# Nanobody substitutions against anaphase-promoting complex subunit 2

The target is anaphase-promoting complex subunit 2 from Mesangiospermae.

Target sequence: MIDSSKTSVYGGSCEELLVGDEEGERCVASIEDQIRIEMTIYEKFIMGMLTNFGSMALDRIHNTLKMFCVADPTYDKSLQQLQSFLSGLVSEEKLELRDGMYFLKK

Starting nanobody, numbered sequentially along the chain: DVQLVESGGGVVQPGGSLRLSCVASGYTGKFLFMGWYRQAPGKEREKVAHIAFDGLALYADSAKGRFTISRDESKNTVYLQMNSLRPEDTAAYYCRAVRMESLREYWGQGTLVTVSS

Modelled complex:
């Protein structure tokens, strides 16, 4: 059994649907799914901020979440991870992004 | 201007309970969130619990399952029910509020909680 070079990828749960010629991107998708789940509790809070301010830039949303969050759940996401989550909301037509500002989609 | 006044602190034995209250005055608009912080002697101030305008409540690990944050919108008041108190909960407890429109933050002067055996 060859076991020598499989030390690197513990990216959450992976589903193995096909024979091993599939790329490892399924593990990456599982990690992104975990981030999405963890951020779901903040979705209403973000929507409420946008309702009151009209629009907010990525860094302002990020800093306000850091201000609101407590240790459990901890908000430990990077700007890039937050941006990825917000991009998902844009794809779901909950938000729109214009000139670096996020708006609530009506 | 906004003033936050805490009450409900005191001395209790381990396993006891206290209910803290924080009344906001001088402002009739909405808060983005309100919450409780604490600072034990010789330690940094730490978050205990926050409650958002929509009722979402978040807790520190040390408080989860023992403390409950709640609010009364009609009275601009936030509460912290503290059960199963431990000596390590001994601290000054501070109320914090963040205004919705300006994101300005306000702090109370604190109320002392002492849990001693």

All structures and binding outcomes here are a model's predictions, not measurements.

## p.Ala52Thr and p.Leu58Phe

In the binder's CDR2, Ala52 rests against target Phe45 and Phe68, and Leu58 against target Phe68, Cys69, Val70 and Pro73. Predicted binding is much weaker than for the starting design. The mutant has no reliable placement, perhaps because larger side chains crowd these sites.

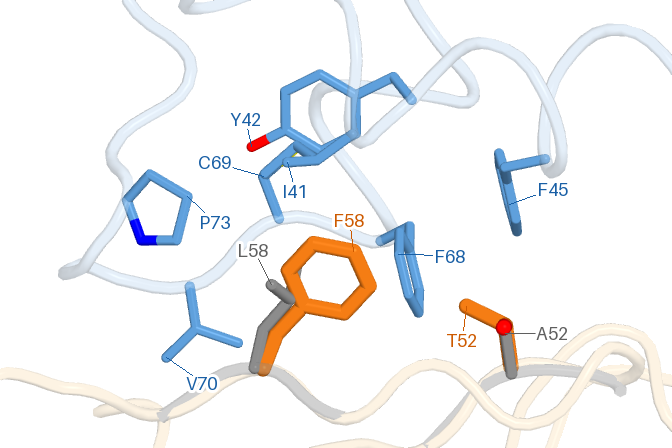
p.Ala52Thr and p.Leu58Phe overlaid on the earlier pose near target Phe45, Phe68 and Pro73, with old side chains gray, new ones orange and target residues blue. Throughout, dashed lines are the polar contacts of just the one model drawn; some don't hold up in repeat predictions, and the text doesn't count them.

## p.Phe33Trp and p.Met100Lys

Binder Phe33 (CDR1) contacts target Met67 and Phe68, while Met100 (CDR3) meets target Asn52. Predicted affinity falls sharply. The binding mode becomes uncertain, and either the larger ring or the added charge could be responsible.

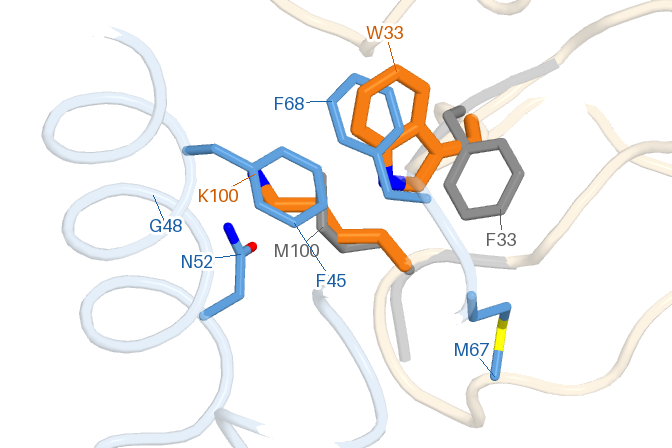
p.Phe33Trp and p.Met100Lys overlaid on the earlier pose near target Asn52, Met67 and Phe68.

## p.Leu32Phe and p.Leu58Phe

Binder Leu32 (CDR1) lies against target Phe45 and Met49, and Leu58 against target Phe68 and the following loop. The mutant ranks worse. It cannot be placed with confidence; both rings preserve hydrophobicity, so shape may be the problem.

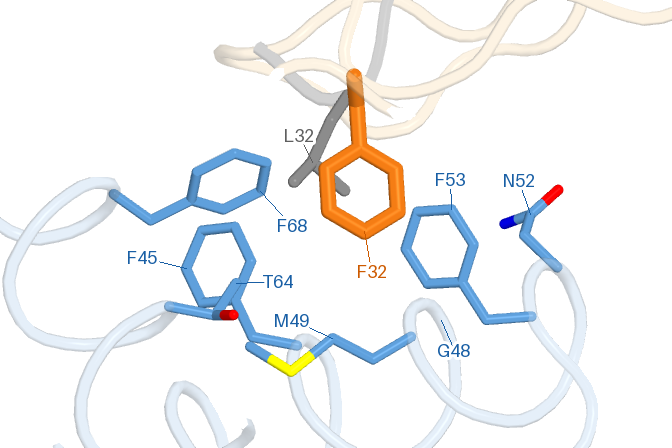
p.Leu32Phe near target Phe45, Met49 and Thr64.

## p.Asp54Val and p.Met100Phe

Binder Asp54 (CDR2) only grazes target Lys44 and Phe45, and Met100 touches target Asn52. Predicted binding is much stronger, and this mutant becomes the current lead.

The pose shifts. Phe100 packs against target Phe53 and Met56 and makes a backbone hydrogen bond to target Arg60, while Val54 brushes target Asn52. Binder Lys30 gains target Phe53, Leu32 gains target Thr64, and framework Lys47 moves its hydrogen bond from the backbone of target Cys69 to Ala71. Binder Leu58 loses target Val70, and Leu103 leaves target Phe53. Aromatic packing and removal of a charge beside a nonpolar surface may both help.

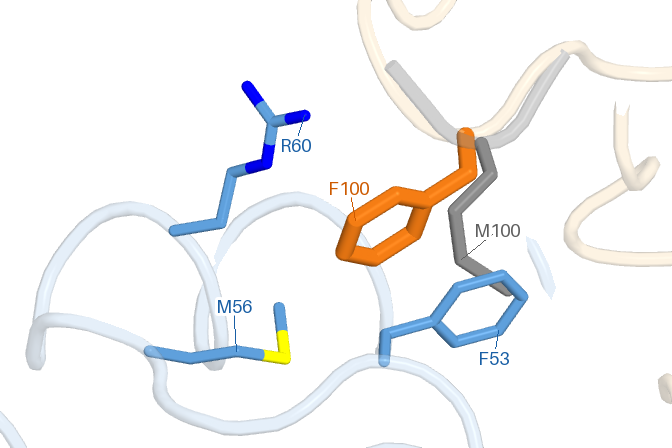
p.Met100Phe near target Phe53, Met56 and Arg60, with the old binder overlaid on the new pose.

## p.Phe31Val and p.Val98Pro

Binder Phe31 (CDR1) skims target Phe53, and Val98 (CDR3) contacts target Met67. The calculation strongly disfavors the pair. No dependable pose emerges. Proline might distort CDR3, or the lost ring might have supported CDR1.

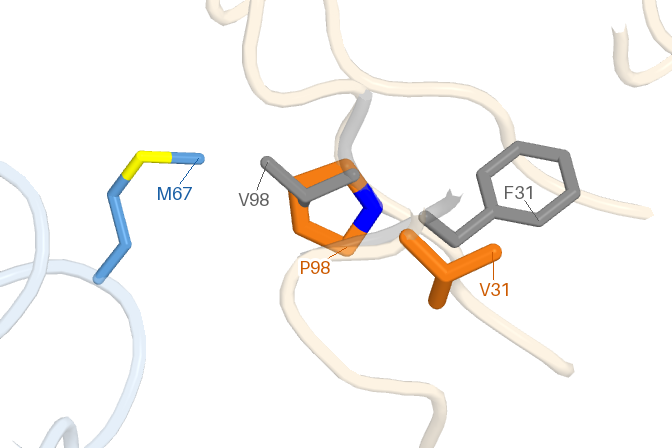
p.Phe31Val and p.Val98Pro with target Met67.

## p.Tyr59Ile and p.Arg96Gly

Binder Tyr59 (CDR2) and Arg96 (CDR3) lightly touch target Asp72 and Met67, respectively. The mutant ranks far below the current lead. Ile59 grazes target Val70, and Gly96 has no stable contact. Binder Lys64 gains a salt bridge to target Asp72, but hydrogen bonds from binder Lys47 to target Ala71 and binder Asp61 to target Asp72 disappear. Since the replaced residues contributed little contact, the damage may be indirect.

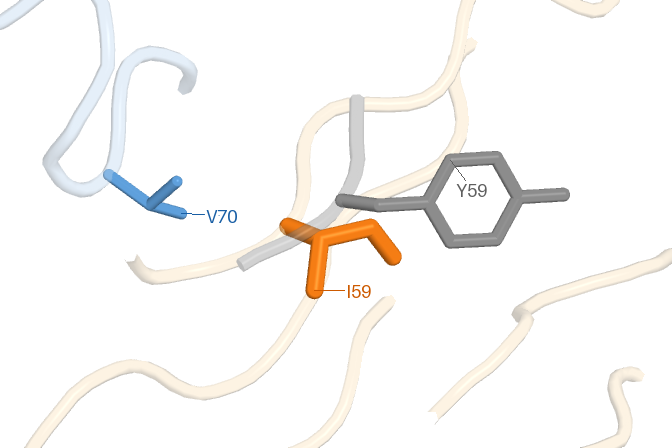
p.Tyr59Ile beside target Val70.

## p.Phe53Gln and p.Leu58Tyr

Binder Phe53 (CDR2) sits against target Asn52 and Phe53, while Leu58 now contacts target Ile41, Phe68, Cys69 and Pro73. Predicted affinity drops steeply. The model finds no convincing arrangement. Glutamine gives up ring packing, and tyrosine may be too bulky for the leucine's site.

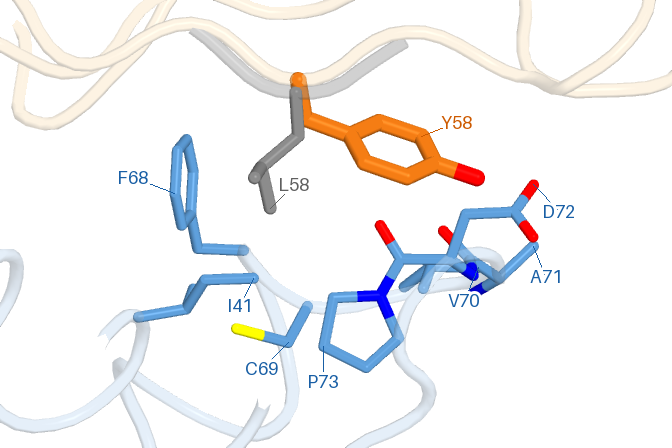
p.Leu58Tyr overlaid on the earlier pose near target Ile41, Phe68, Cys69 and Pro73.

## p.Phe33Met and p.Leu103Tyr

Binder Phe33 covers target Met67 and Phe68, and Leu103 (CDR3) lies along target Arg60, Thr64 and Met67. Predicted binding is far weaker. With the pose unresolved, a lost ring at 33 and crowding at 103 are both plausible causes.

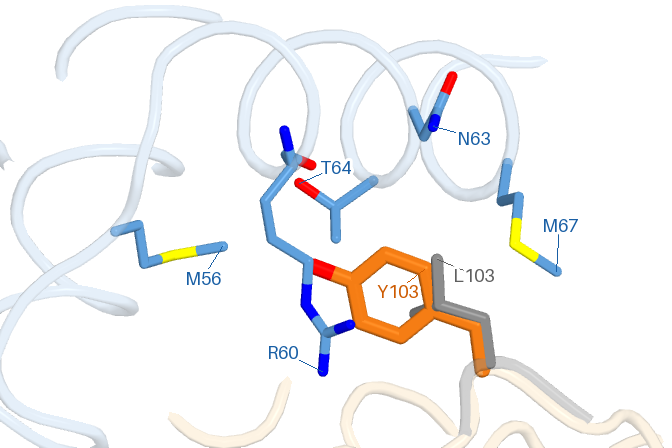
p.Leu103Tyr overlaid on the earlier pose near target Arg60, Thr64 and Met67.

## p.Lys30Leu and p.Phe33Trp

Binder Lys30 (CDR1) hydrogen-bonds to the backbone of target Asn52 and leans on target Phe53; binder Phe33 contacts target Met67 and Phe68. This combination ranks much worse. Its placement is unreliable. Leucine's side chain cannot hydrogen-bond, and tryptophan may again fit poorly.

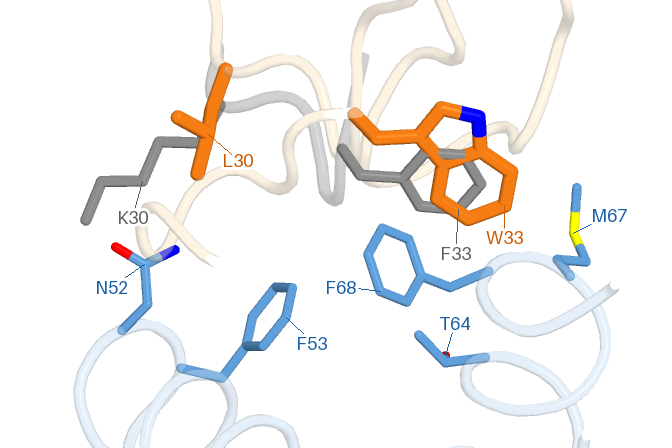
p.Lys30Leu and p.Phe33Trp near target Asn52, Phe53, Met67 and Phe68.

## p.Ser102Gly and p.Glu105Asp

In the binder's CDR3, Ser102 just reaches target Arg60, and Glu105 has no consistent partner. Predicted affinity rises, so both substitutions enter the current lead. Neither new residue holds a steady contact. Binder Leu103 gains target Asn63, while binder Glu101 loses a backbone hydrogen bond to target Arg60. The contacts do not explain the gain, though glycine may let the loop settle differently.

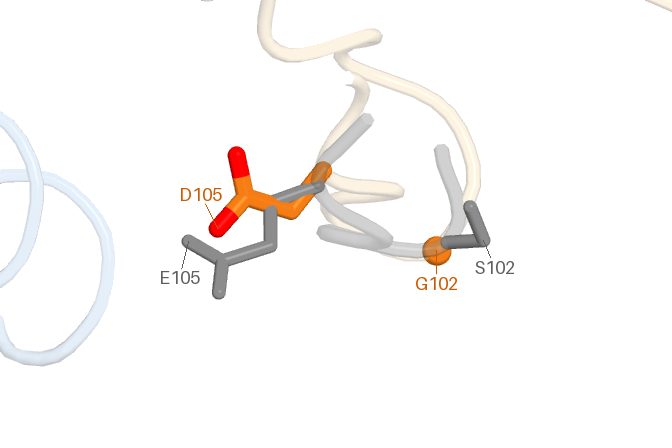
p.Ser102Gly and p.Glu105Asp, with no target residue close enough to draw.

## p.Leu58Gly and p.Leu103Ile

Binder Leu58 contacts target Ile41, Phe68, Cys69 and Pro73, and Leu103 spans target Arg60, Asn63, Thr64 and Met67. The mutant is heavily disfavored by the calculation. No well-defined complex results. Glycine probably leaves a cavity, and isoleucine's branching near the backbone may also interfere.

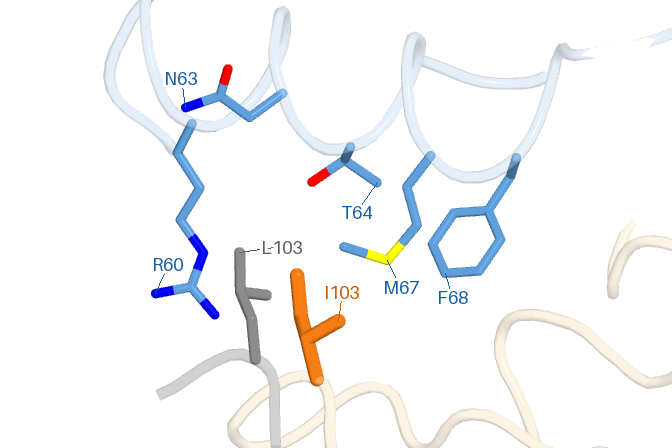
p.Leu103Ile near target Arg60, Asn63, Thr64 and Met67.

## p.Phe53Trp and p.Val54Phe

Binder Phe53 contacts target Asn52 and Phe53, and Val54 now rests on target Gly48. Predicted binding is stronger, making this the current lead. Trp53 keeps the same partners, while Phe54 spreads over target Phe45, Gly48, Met49 and Asn52. Binder Ala52 loses target Phe45. Because glycine has no side chain, it likely leaves room on the target helix for a ring, although the two substitutions' effects cannot be separated.

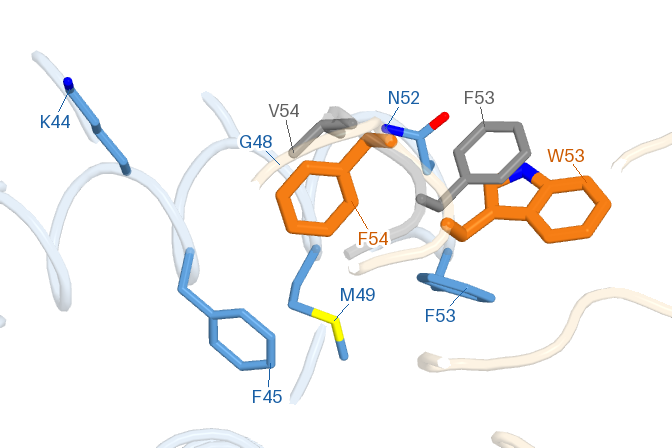
p.Phe53Trp and p.Val54Phe near target Phe45, Gly48, Met49, Asn52 and Phe53.

## p.Trp53His and p.Tyr59Asn

Binder Trp53 lies on target Asn52 and Phe53, and Tyr59 brushes target Asp72. Predicted affinity is essentially unchanged, and the current lead stays. Both new residues retain those contacts, suggesting that a smaller ring suffices at 53 and that tyrosine is dispensable at 59.

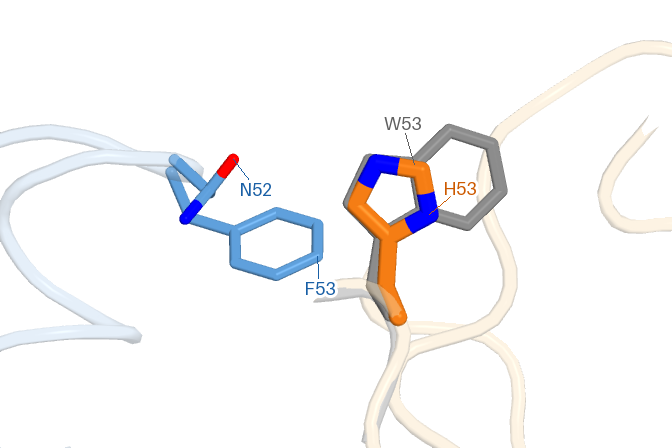
p.Trp53His beside target Asn52 and Phe53.

## p.Ala52Ile and p.Phe54Trp

Binder Ala52 touches target Phe68, and Phe54 covers target Phe45, Gly48, Met49 and Asn52. The ranking worsens greatly. The model cannot settle on a pose, possibly because one or both enlarged side chains exceed the available space.

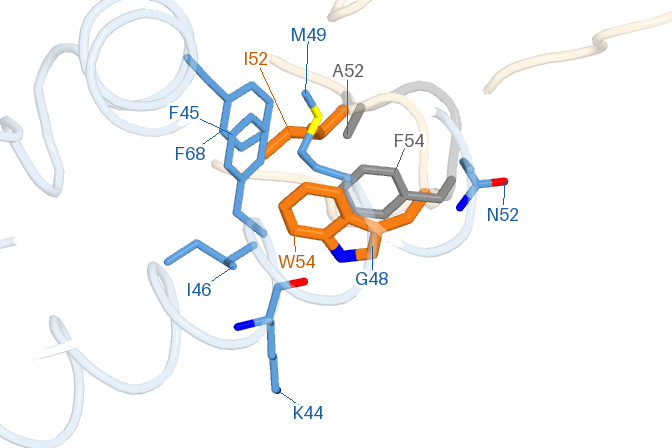
p.Ala52Ile and p.Phe54Trp overlaid on the earlier pose near target Phe45, Gly48 and Phe68.

## p.Phe54Asp and p.Phe100Leu

Binder Phe54 sits over target Gly48 and its neighbors, while Phe100 now contacts target Met49, Phe53, Met56 and Arg60. Predicted binding weakens greatly. Asp54 merely grazes target Lys44, Leu100 keeps only target Phe53, and binder Trp53 loses that same residue. Reduced nonpolar packing at both sites is the likely cause.

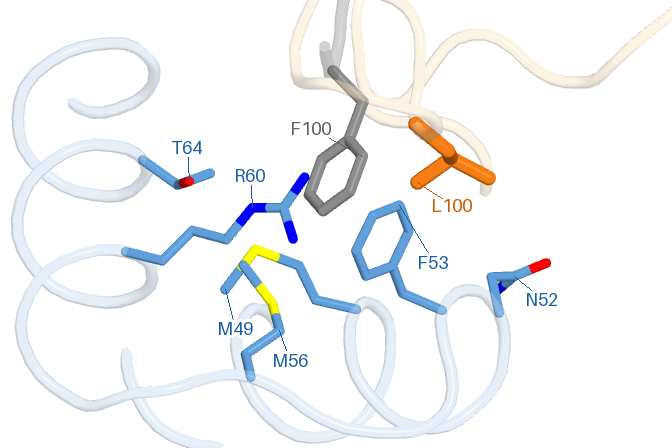
p.Phe100Leu near target Met49, Phe53, Met56 and Arg60.

## p.Arg96Gln and p.Phe100Leu

Binder Arg96 skims target Met67, and Phe100 reaches target Met49, Phe53, Met56 and Arg60. Predicted affinity falls a long way. Gln96 has no lasting contact, Leu100 again retains only target Phe53, and binder Phe54 loses target Asn52. Leucine appears too small for this site, but both mutants lacking Arg96 also rank poorly, so the arginine may matter too.

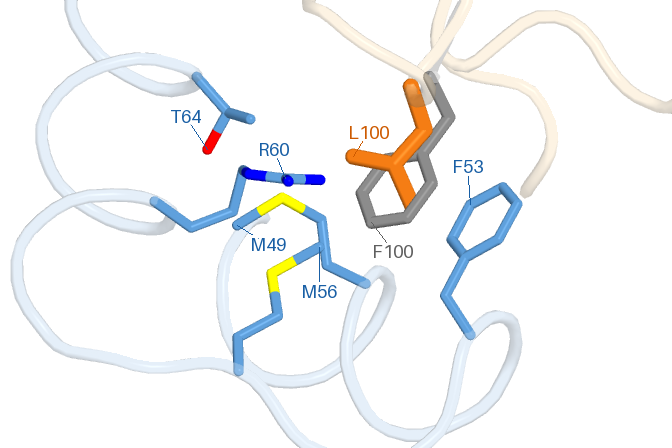
p.Phe100Leu with target Met49, Phe53, Met56, Arg60 and Thr64.

## p.Phe33Ile and p.Leu58Phe

Binder Phe33 contacts target Met67 and Phe68, and Leu58 contacts target Ile41, Phe68, Cys69 and Pro73. The calculation strongly disfavors this mutant. Its pose is uncertain, suggesting again that hydrophobicity without the matching shape is insufficient around target Phe68.

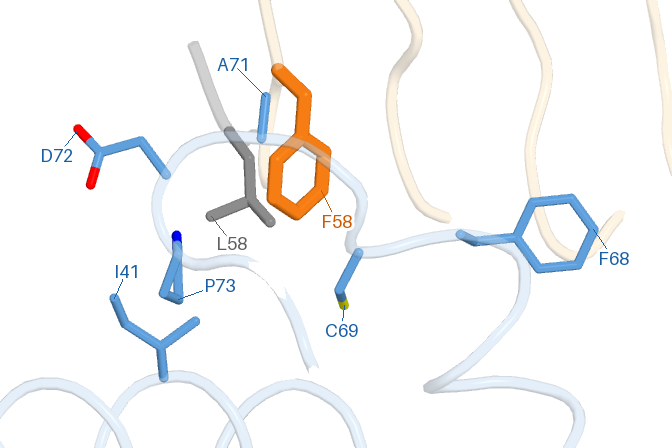
p.Leu58Phe near target Ile41, Phe68, Cys69 and Pro73.

## The final design

The best design carries p.Phe53Trp, p.Asp54Phe (by way of valine), p.Met100Phe, p.Ser102Gly and p.Glu105Asp. It ranks far better than the start, and its interface is predicted with confidence.

Final sequence: DVQLVESGGGVVQPGGSLRLSCVASGYTGKFLFMGWYRQAPGKEREKVAHIAWFGLALYADSAKGRFTISRDESKNTVYLQMNSLRPEDTAAYYCRAVRFEGLRDYWGQGTLVTVSS

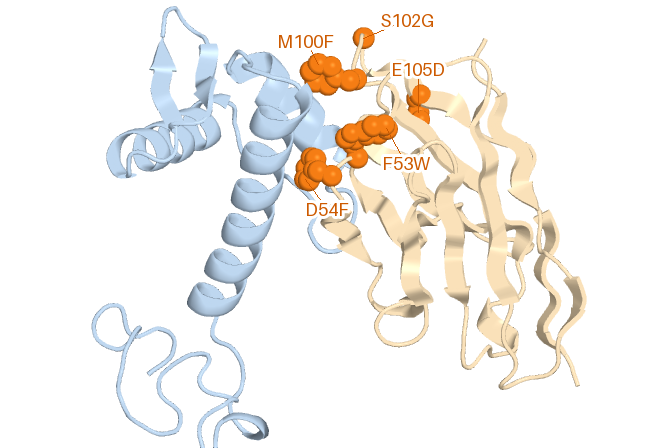
The final complex, with the target pale blue, the binder pale orange and side chains that differ from the start as orange spheres.

## What this target wants from a binder

The predictions favor aromatic coverage of the target's nonpolar helical surface. Binder Phe54 lies over target Phe45, Gly48 and Met49, and Phe100 against target Met49, Phe53, Met56 and Arg60. A ring at binder position 53 meets target Asn52 and Phe53, with histidine serving about as well as tryptophan.

Around target Met67 and Phe68, they favor keeping binder Phe33, a small Ala52, Leu58, Val98 and Leu103, with Leu32 nearby on target Phe45 and Met49. Polar anchors complete the modelled interface: binder Lys30 hydrogen-bonds to the backbone of target Asn52, His50 to that of target Phe68, and Lys47 to that of target Val70 and Ala71.

The calculation disfavors mutants that replace binder Phe33, Leu58, Arg96 or Leu103, enlarge Ala52, put aspartate or tryptophan at 54, or put leucine or lysine at 100. Every substitution was tested with a partner, so these preferences are inferences from pairs.